# Reading a nanobody's interface with TagF

The target is the type VI secretion system-associated protein TagF from Paracoccaceae.

Target sequence: MAGGFGAFGKMPAVGDFFRIAPPPGFVEAWDPWLQQALLTGQQAFGGGWDAVYMSAPIWRFTLAAGVAGPTSVIGVLMPSVDRVGRRFPLTLACGMAPGPIGPVHFANDALFEALEDLALAALDDGMTRDKLAEGLAPLPAPVRPGALTRLARAGQTVIGIGASPLQAGLAAAHIGAIAGGQSLWSAELNGRSRLMLCSGLPGMAEIPAVFDVAAAAWNEEVGA

Starting nanobody: QWQLVESGGGLVQAGGSLRLSCTASGFTGRILFMGWYRQTAGNEREWVAFIFGESFTAYADSVKGRFTISRDNAKNTVYLQMNSLKPEDTAVYYCAAYYLKRGSQEEYWGQGTPVTVSS

Co-folded model of the target and the binder:
């Protein structure tokens, strides 16, 4: 039943970087990307960076295989600090067999909520690395919905039947024509949903949007 | 319903001290952080100090060494101790909290408490 969830990054109870059973090959890709993302954020926001970083949203993410190591990855990314206040995010993540990321991303709300709750609990004074590991261990494997069995109609109408939830199946049908090597990111903020679909991991152009919901990308550069 | 209520503002001479407080009520989830912002006439709000999680604190450069943020976990209250006040600290001070409930992150603000530092 265990989903094989692990952790990487920093938390206030620990004096330096730590890991708990991260997906194979994941940290080797993820750590350099996060280091660059933090530098990009510092450059973009200057003297305002501390406030932007600490108020950044918790992101839900799903990565195609090859984006950060050999497996698909599902998890959450949250701003964090170590025991002396050095900034670095906390990631909770699980590896999965390769496959379409849209269906998995939109079929796992309950799992993402549990991951968000656990990530926030890592900020509690009483939390330790061992207690975080205990919290990760019972998390279930991600739900992997089947493909839609569809009954197509003429024109712009699409009718589908498939495994629950159907919303995930519809999202997969819409996203599934997009080339592999992608990452899908989502967050719910102040009653508003944010969604990013990136080729690979978010680059310099997308990073301000990862940290700041008021970034220009959300207002001017995100388009069809 | 949720509420953030600030208190403790007022008029003080330069070099003096004030303590602001902000009490949160009606919250049923985890607060990601609480902090203080200030706004002078004709300008945007600027951050002053915050506490992240239970114990990590940070301060704007303009107030480091003079202001201290602290938290009373039992009362859901955050304090801003302001020492060595300067006329440029004159502003309306706002409490803010960021709150996570079921995958939704929400931002709440108090009504503000004015602080005037006379020269």
């Amino acid at each position: 039943m265990a989903g094989g969830f692990g952790a990487f990054g920093k938390m206030p109870a620990v004096g330096d970087f730590f890991r708990i059973a991260p997906p194979p090959g994941f940290v080797e890709a993820w750590d350099p990307w996060l280091q660059q993302a933090l530098l990009t954020g510092q450059q973009a926001f200057g003297g305002g960076w501390d406030a932007v970083y600490m108020s950044a949203p918790i992101w839900r993410f799903t990565l195609a295989a090859g984006v950060a190591g050999p497996t698909s990855v599902i998890g959450v990314l949250m701003p964090s600090v170590d025991r002396v206040g050095r900034r670095f995010p906390l990631t909770l993540a699980c590896g999965m067999a390769p496959g379409p990321i849209g269906p998995v991303h939109f079929a796992n709300d309950a799992l993402f909520e549990a991951l968000e709750d656990l990530a926030l609990a890592a900020l509690d004074d009483g939390m330790t690395r061992d207690k975080l590991a205990e919290g990760l261990a019972p998390l279930p494997a991600p739900v992997r919905p089947g493909a839609l069995t569809r009954l197509a109609r003429a024109g712009q109408t699409v009718i589908g039947i498939g495994a629950s939830p159907l919303q995930a199946g519809l999202a997969a049908a819409h996203i599934g024509a997009i080339a592999g090597g992608q990452s899908l990111w989502s967050a719910e903020l102040n009653g508003r949903s944010r969604l990013m679909l990136c080729s690979g991991l978010p680059g310099m152009a997308e990073i301000p949007a990862v940290f700041d919901v008021a970034a220009a990308a959300w207002n001017e550069e995100v388009g069809a | 319903q949720w509420q953030l209520v600030e208190s403790g503002g007022g008029l003080v001479q330069a070099g003096g001290s004030l303590r602001l407080s902000c009490t949160a009520s009606g919250f049923t989830g985890r607060i990601l952080f609480m902090g203080w912002y200030r706004q002078t006439a004709g300008n945007e709000r600027e951050w002053v100090a915050f506490i992240f999680g239970e114990s990590f604190t940070a301060y704007a450069d303009s107030v480091k060494g003079r202001f201290t943020i602290s938290r009373d976990n039992a009362k859901n209250t955050v304090y801003l101790q302001m020492n060595s006040l300067k006329p440029e600290d004159t502003a309306v001070y706002y409490c803010a909290a960021y709150y996570l409930k079921r995958g939704s992150q929400e931002e709440y603000w108090g009504q503000g408490t004015p602080v005037t530092v006379s020269s």

All structures and binding effects described here come from computational prediction, not from experiments at the bench.

## Around the target's L120–D125 stretch

What does F52V do to the nanobody's affinity? Predicted affinity falls. In the starting design, our baseline, F52 in CDR2 rests against target M54, S80 and L123. With valine, the model cannot place the binder reliably, perhaps because so short a side chain leaves that largely hydrophobic patch unfilled. F52 stays.

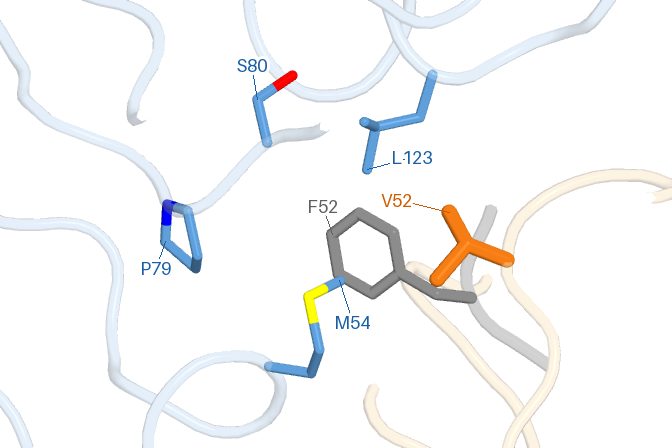
F52V beside target M54, P79, S80 and L123, with the old side chain gray, the new one orange and target residues blue. Each close-up shows one of several predicted models, with close polar atoms joined by dashes; the discussion ignores those that don't recur across predictions.

Would ordering R30S/S104R get us a better binder? No, it is predicted to be worse. R30 in CDR1 lies against target L120 and A121 and forms a salt bridge with D124, while S104 in CDR3 touches target E188. The variant has no dependable pose. Losing the salt bridge is a plausible cause, but this pair cannot separate the mutations, and neither is kept.

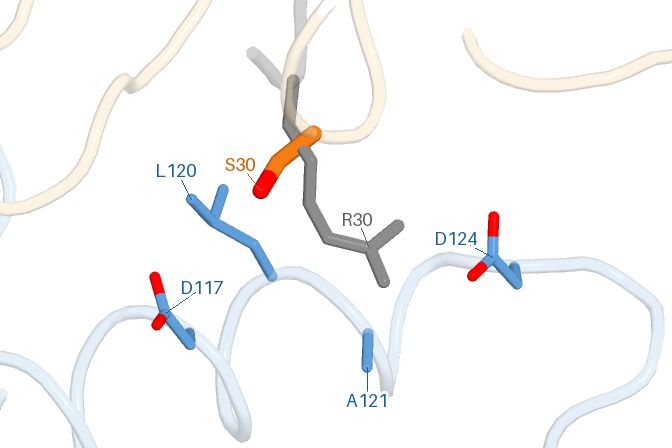
R30S near target D117, L120, A121 and D124.

Does G53T/E54Y in CDR2 help or hurt binding? Neither, according to the prediction. T53 gains a hydrogen bond to the backbone of target L123. Y54 removes a negative charge near target D124 and D125, bonds to their backbones and reaches P12. Meanwhile, binder S104 loses contact with target E188. The new contacts look attractive but bring no net gain, so the baseline stands.

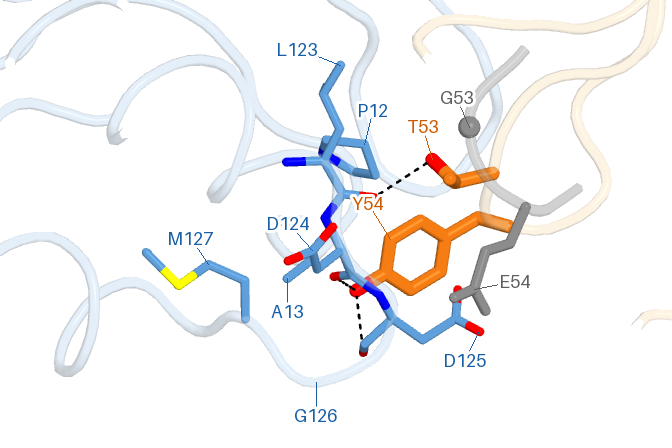
G53T/E54Y near target P12, L123, D124 and D125, with the old binder overlaid on the new pose.

## The loops facing target E116, M54 and E188

Is G103I worse at binding than the baseline? Yes, it is modelled as worse and is dropped. The backbone of G103 in CDR3 hydrogen-bonds to target E116. Isoleucine yields no trustworthy complex, possibly because this part of the loop needs glycine's small size or flexibility.

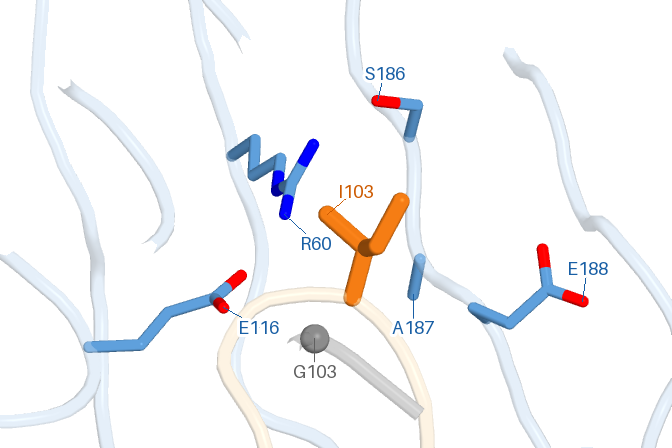
G103I overlaid on the earlier design's pose, near target R60, E116 and E188.

If F52K/F56A were the only difference from the baseline, would binding stay the same? No, predicted binding rises sharply. In CDR2, K52 still lies against target M54 and L123, and adds hydrogen bonds to the backbones of M54 and P79. Lysine seems to suit this site, with a greasy stem for the side chains and an amine for the carbonyls.

F56 touched target M54, V81, G85 and R87, whereas A56 keeps only V81. Next door, the backbone of binder T57 now bonds to target R87. Either mutation could drive the gain, and both enter the new baseline.

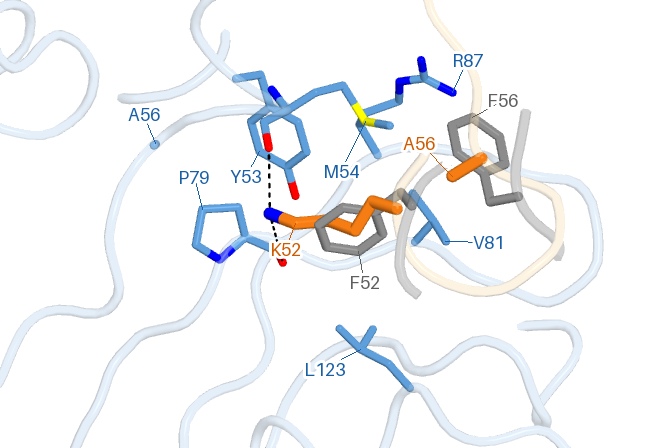
F52K/F56A among target M54, P79, V81, R87 and L123.

How does S104Y/E106Y in CDR3 affect affinity? Computed affinity drops steeply. Y104 touches target E188 as serine did, and position 106 only grazes target N190 before and after. These contacts do not explain the loss. Both tyrosines are discarded.

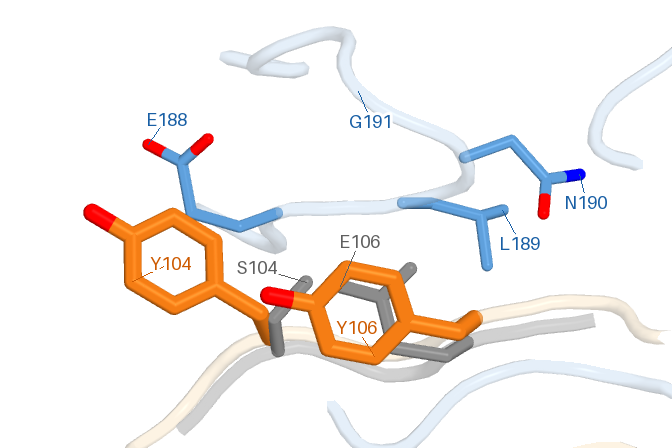
S104Y/E106Y beside target E188, L189, N190 and G191.

## The surface around target L120

Would L32Y be a better binder to order? Yes, it is expected to bind better. L32 in CDR1 sits against target I58, M78 and L120. Tyrosine keeps those contacts, extends to P57 and L123, and hydrogen-bonds to the backbone of target A56. Its ring probably fills the hydrophobic site more fully while its hydroxyl anchors it. Y32 joins the baseline.

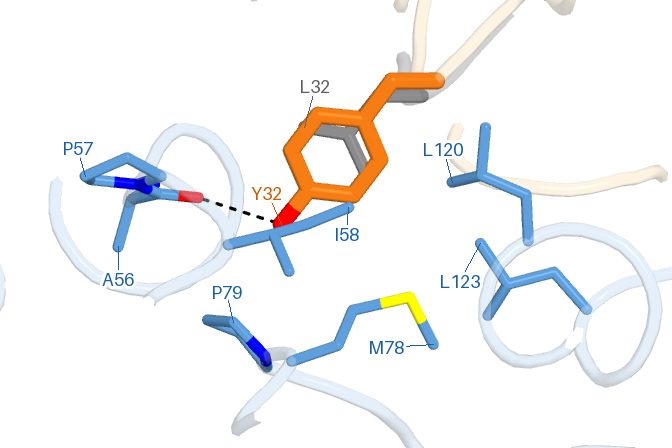
L32Y among target A56, P57, I58, M78, L120 and L123.

Does L100E hurt or help? It hurts predicted binding badly. L100 in CDR3 leans on target E116 and L120. Glutamate still reaches L120 but brings a negative charge close to E116, and binder R30 loses its contact with target A121. Charge repulsion is the likely problem, and leucine stays.

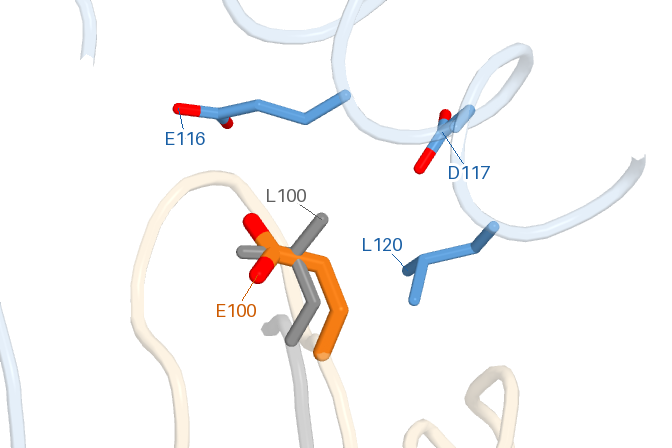
L100E facing target E116, D117 and L120.

## CDR3 along the target's E188–G191 stretch

Does S104R/E106N bind worse than the baseline? No, the two are predicted to be equivalent. R104 only brushes target E188. N106 sits more loosely against target N190 than glutamate did, while binder E107 gains side-by-side contact there. These small shifts leave the baseline unchanged.

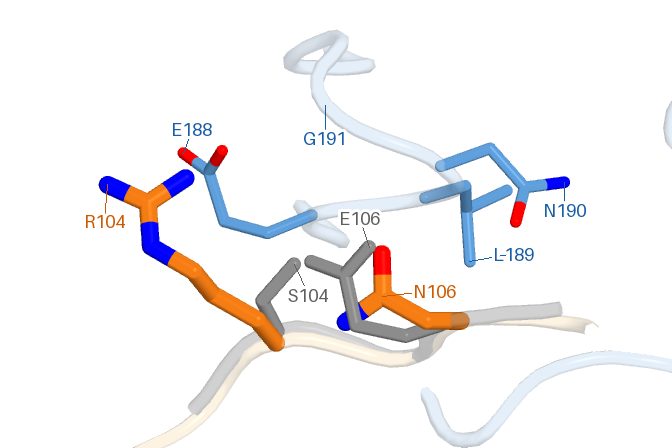
S104R/E106N alongside target E188, L189, N190 and G191.

Would binding hold steady with G53P/E106R as the only change? No, it is predicted to fall a long way. In the baseline, G53 in CDR2 skims target L123 and E106 rests on target N190. The variant has no reliable pose to inspect. Proline may distort CDR2, but the arginine could also be responsible. Neither is kept.

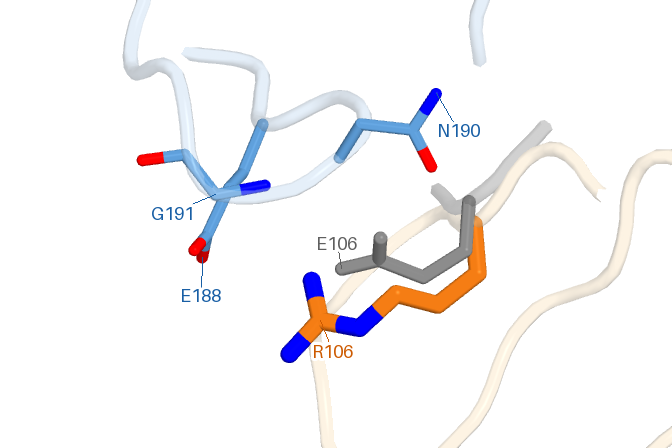
E106R near target E188, N190 and G191.

What is the effect of K52L/Q105R on affinity? Modelled affinity is much lower. L52 retains contact with target M54 and L123 but cannot make lysine's hydrogen bonds. R105 preserves the backbone pairing with target E188 and N190, yet trades glutamine's bond to the I58 backbone for one to S55. Binder Y32 also loses its hold on target A56, I58 and M78. The damage may have several sources, and the pair is rejected.

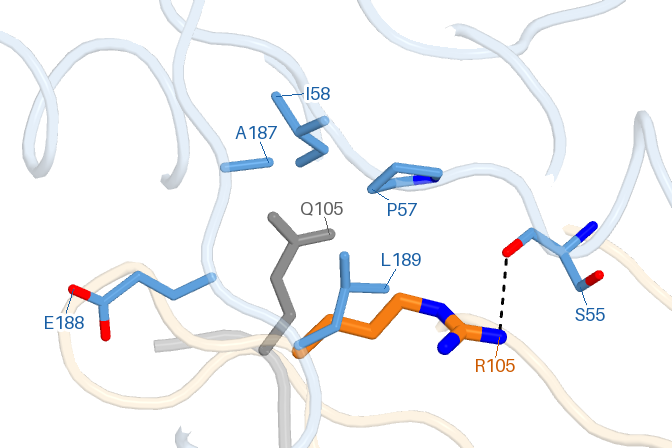
Q105R among target S55, P57, I58, E188 and L189.

Would ordering S104R alone improve on the baseline? No, we should expect an equivalent binder, so serine stays for now. Both side chains make only glancing contact with target E188. This tolerance suggests that R30S caused the earlier R30S/S104R loss, although that was on a different baseline.

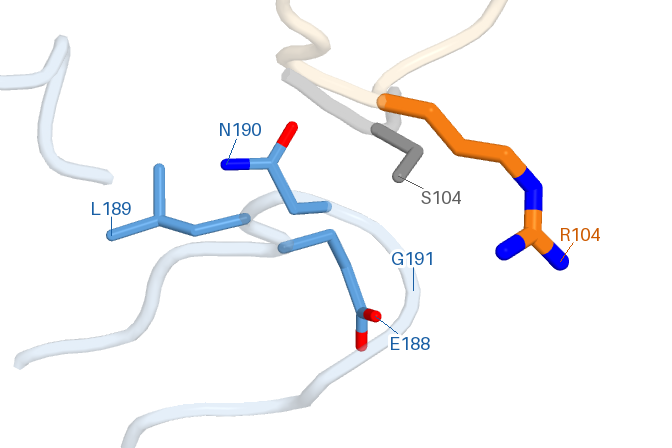
S104R next to target E188, L189, N190 and G191.

## CDR1 and its neighbours

Does Y32L/F33T/K52W/L100F help or hurt? It hurts greatly in the prediction. Of tyrosine's target contacts, L32 retains only L120. In CDR1, T33 swaps phenylalanine's contact with target S55 for a bond to the M54 backbone. W52 spreads onto target S80 and V81 but lacks lysine's hydrogen bonds, and F100 adds target I58. The added contacts apparently cannot replace those lost, though no single mutation can be blamed. None is kept.

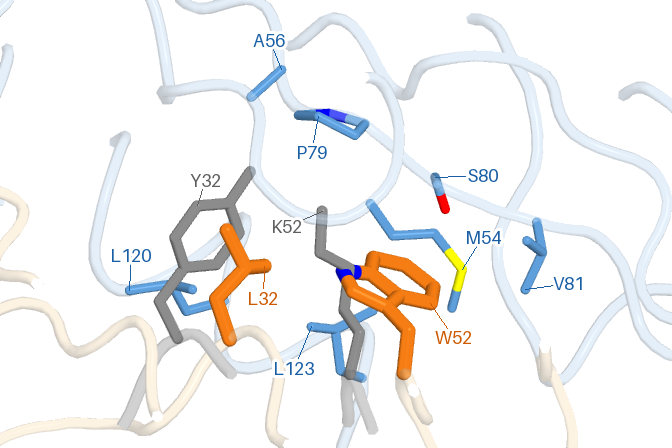
K52W and Y32L among target M54, A56, P79, V81, L120 and L123.

Is R30F a weaker binder than the baseline? Yes, it is predicted to be far weaker. Phenylalanine gives up the salt bridge to target D124 and the contacts with L120 and A121. Binder Y32 again comes away from target A56, I58 and M78, suggesting that arginine also helps seat CDR1. R30 stays.

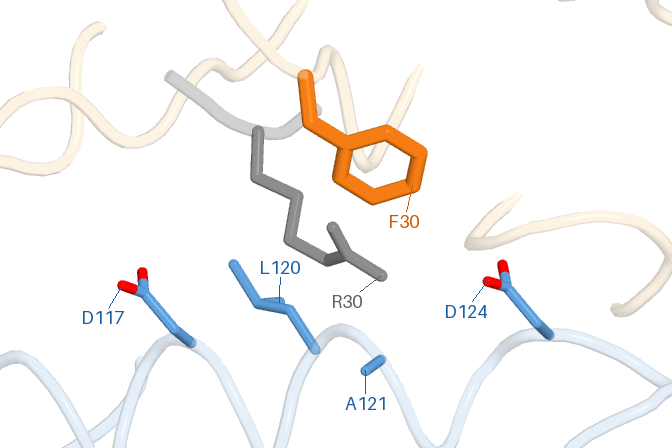
R30F near target D117, L120, A121 and D124.

## CDR2 and the edges of the interface

If E54P/Y99E/S104R/E106N were the only difference, would binding remain the same? No, computed binding increases, and all four mutations enter the baseline. P54 removes a negative charge beside target D125 and rests on target P12, while framework residue N73 gains a hydrogen bond to D125. In CDR3, N106 now bonds to the backbones of target N190 and G191, R104 remains peripheral, and position 99 has no consistent target contact before or after.

S104R/E106N was neutral by itself, so E54P, Y99E or their interplay with that pair probably matters. Charge relief may not be the whole story, since G53T/E54Y also removed that glutamate without benefit.

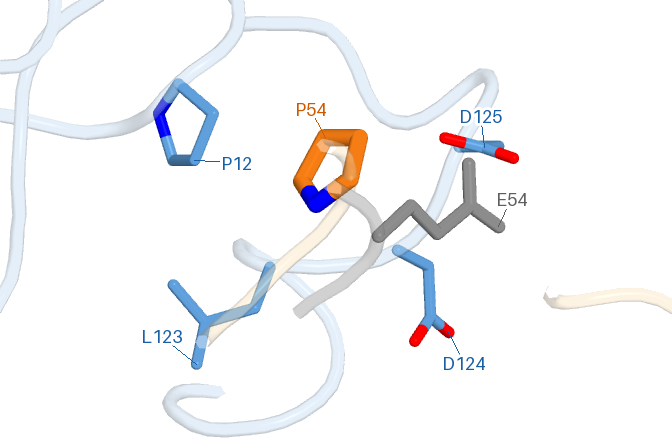
E54P near target P12, L123, D124 and D125.

What happens to affinity with K52F/T57L? It is predicted to decrease, and the variant is dropped. L57 keeps threonine's backbone bond to target R87. F52 covers target M54, P79, S80 and L123 but lacks lysine's hydrogen bonds, and binder Y32 loses its contacts with target A56, I58 and M78. That points toward position 52, without isolating it.

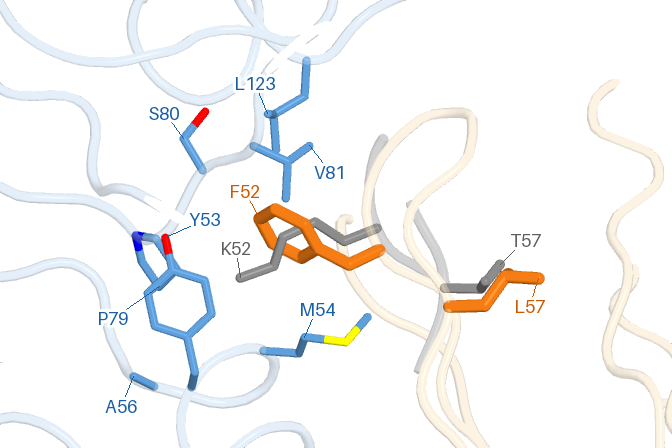
K52F/T57L near target M54, P79, S80, V81 and L123.

## The whole interface

The best design in the series carries L32Y/F52K/E54P/F56A/Y99E/S104R/E106N. It has a confidently modelled interface and is predicted to bind far better than the start.

Final nanobody: QWQLVESGGGLVQAGGSLRLSCTASGFTGRIYFMGWYRQTAGNEREWVAFIKGPSATAYADSVKGRFTISRDNAKNTVYLQMNSLKPEDTAVYYCAAYELKRGRQNEYWGQGTPVTVSS

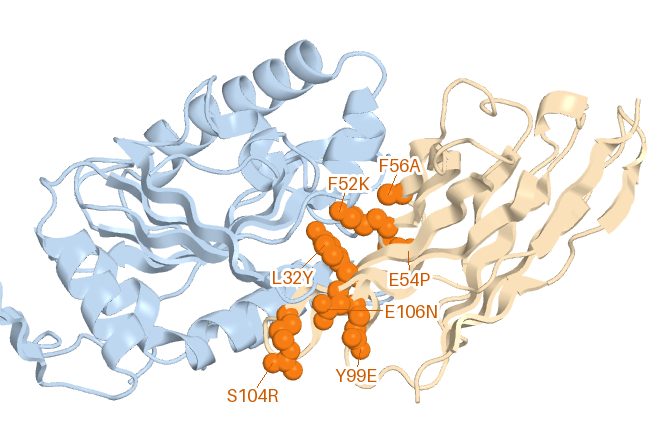
The final complex, with the target pale blue, the binder pale orange and side chains that differ from the start as orange spheres.

Against TagF, the predictions favor side chains that lie along hydrophobic surface and end in a polar anchor. Binder R30 crosses target L120 and A121 to pair with D124. Y32 fills the site around target I58 and M78 and bonds to the A56 backbone. K52 and Q105 likewise reach target backbone atoms, though their support comes from combined mutations.

Around those anchors, the predictions favor a hydrophobic leucine at binder position 100, glycine at 103, and a CDR3 backbone paired with target E188 and N190. Binder A56, P54 and N106 belong to favorable combinations, while position 104 accepts serine or arginine.

The same predictions argue against an acidic side chain facing target E116, against losing the D124 salt bridge, and against tyrosines at both 104 and 106. They also disfavor every tested variant that trades binder K52 for a hydrophobic residue, even when the replacement touches more of the target.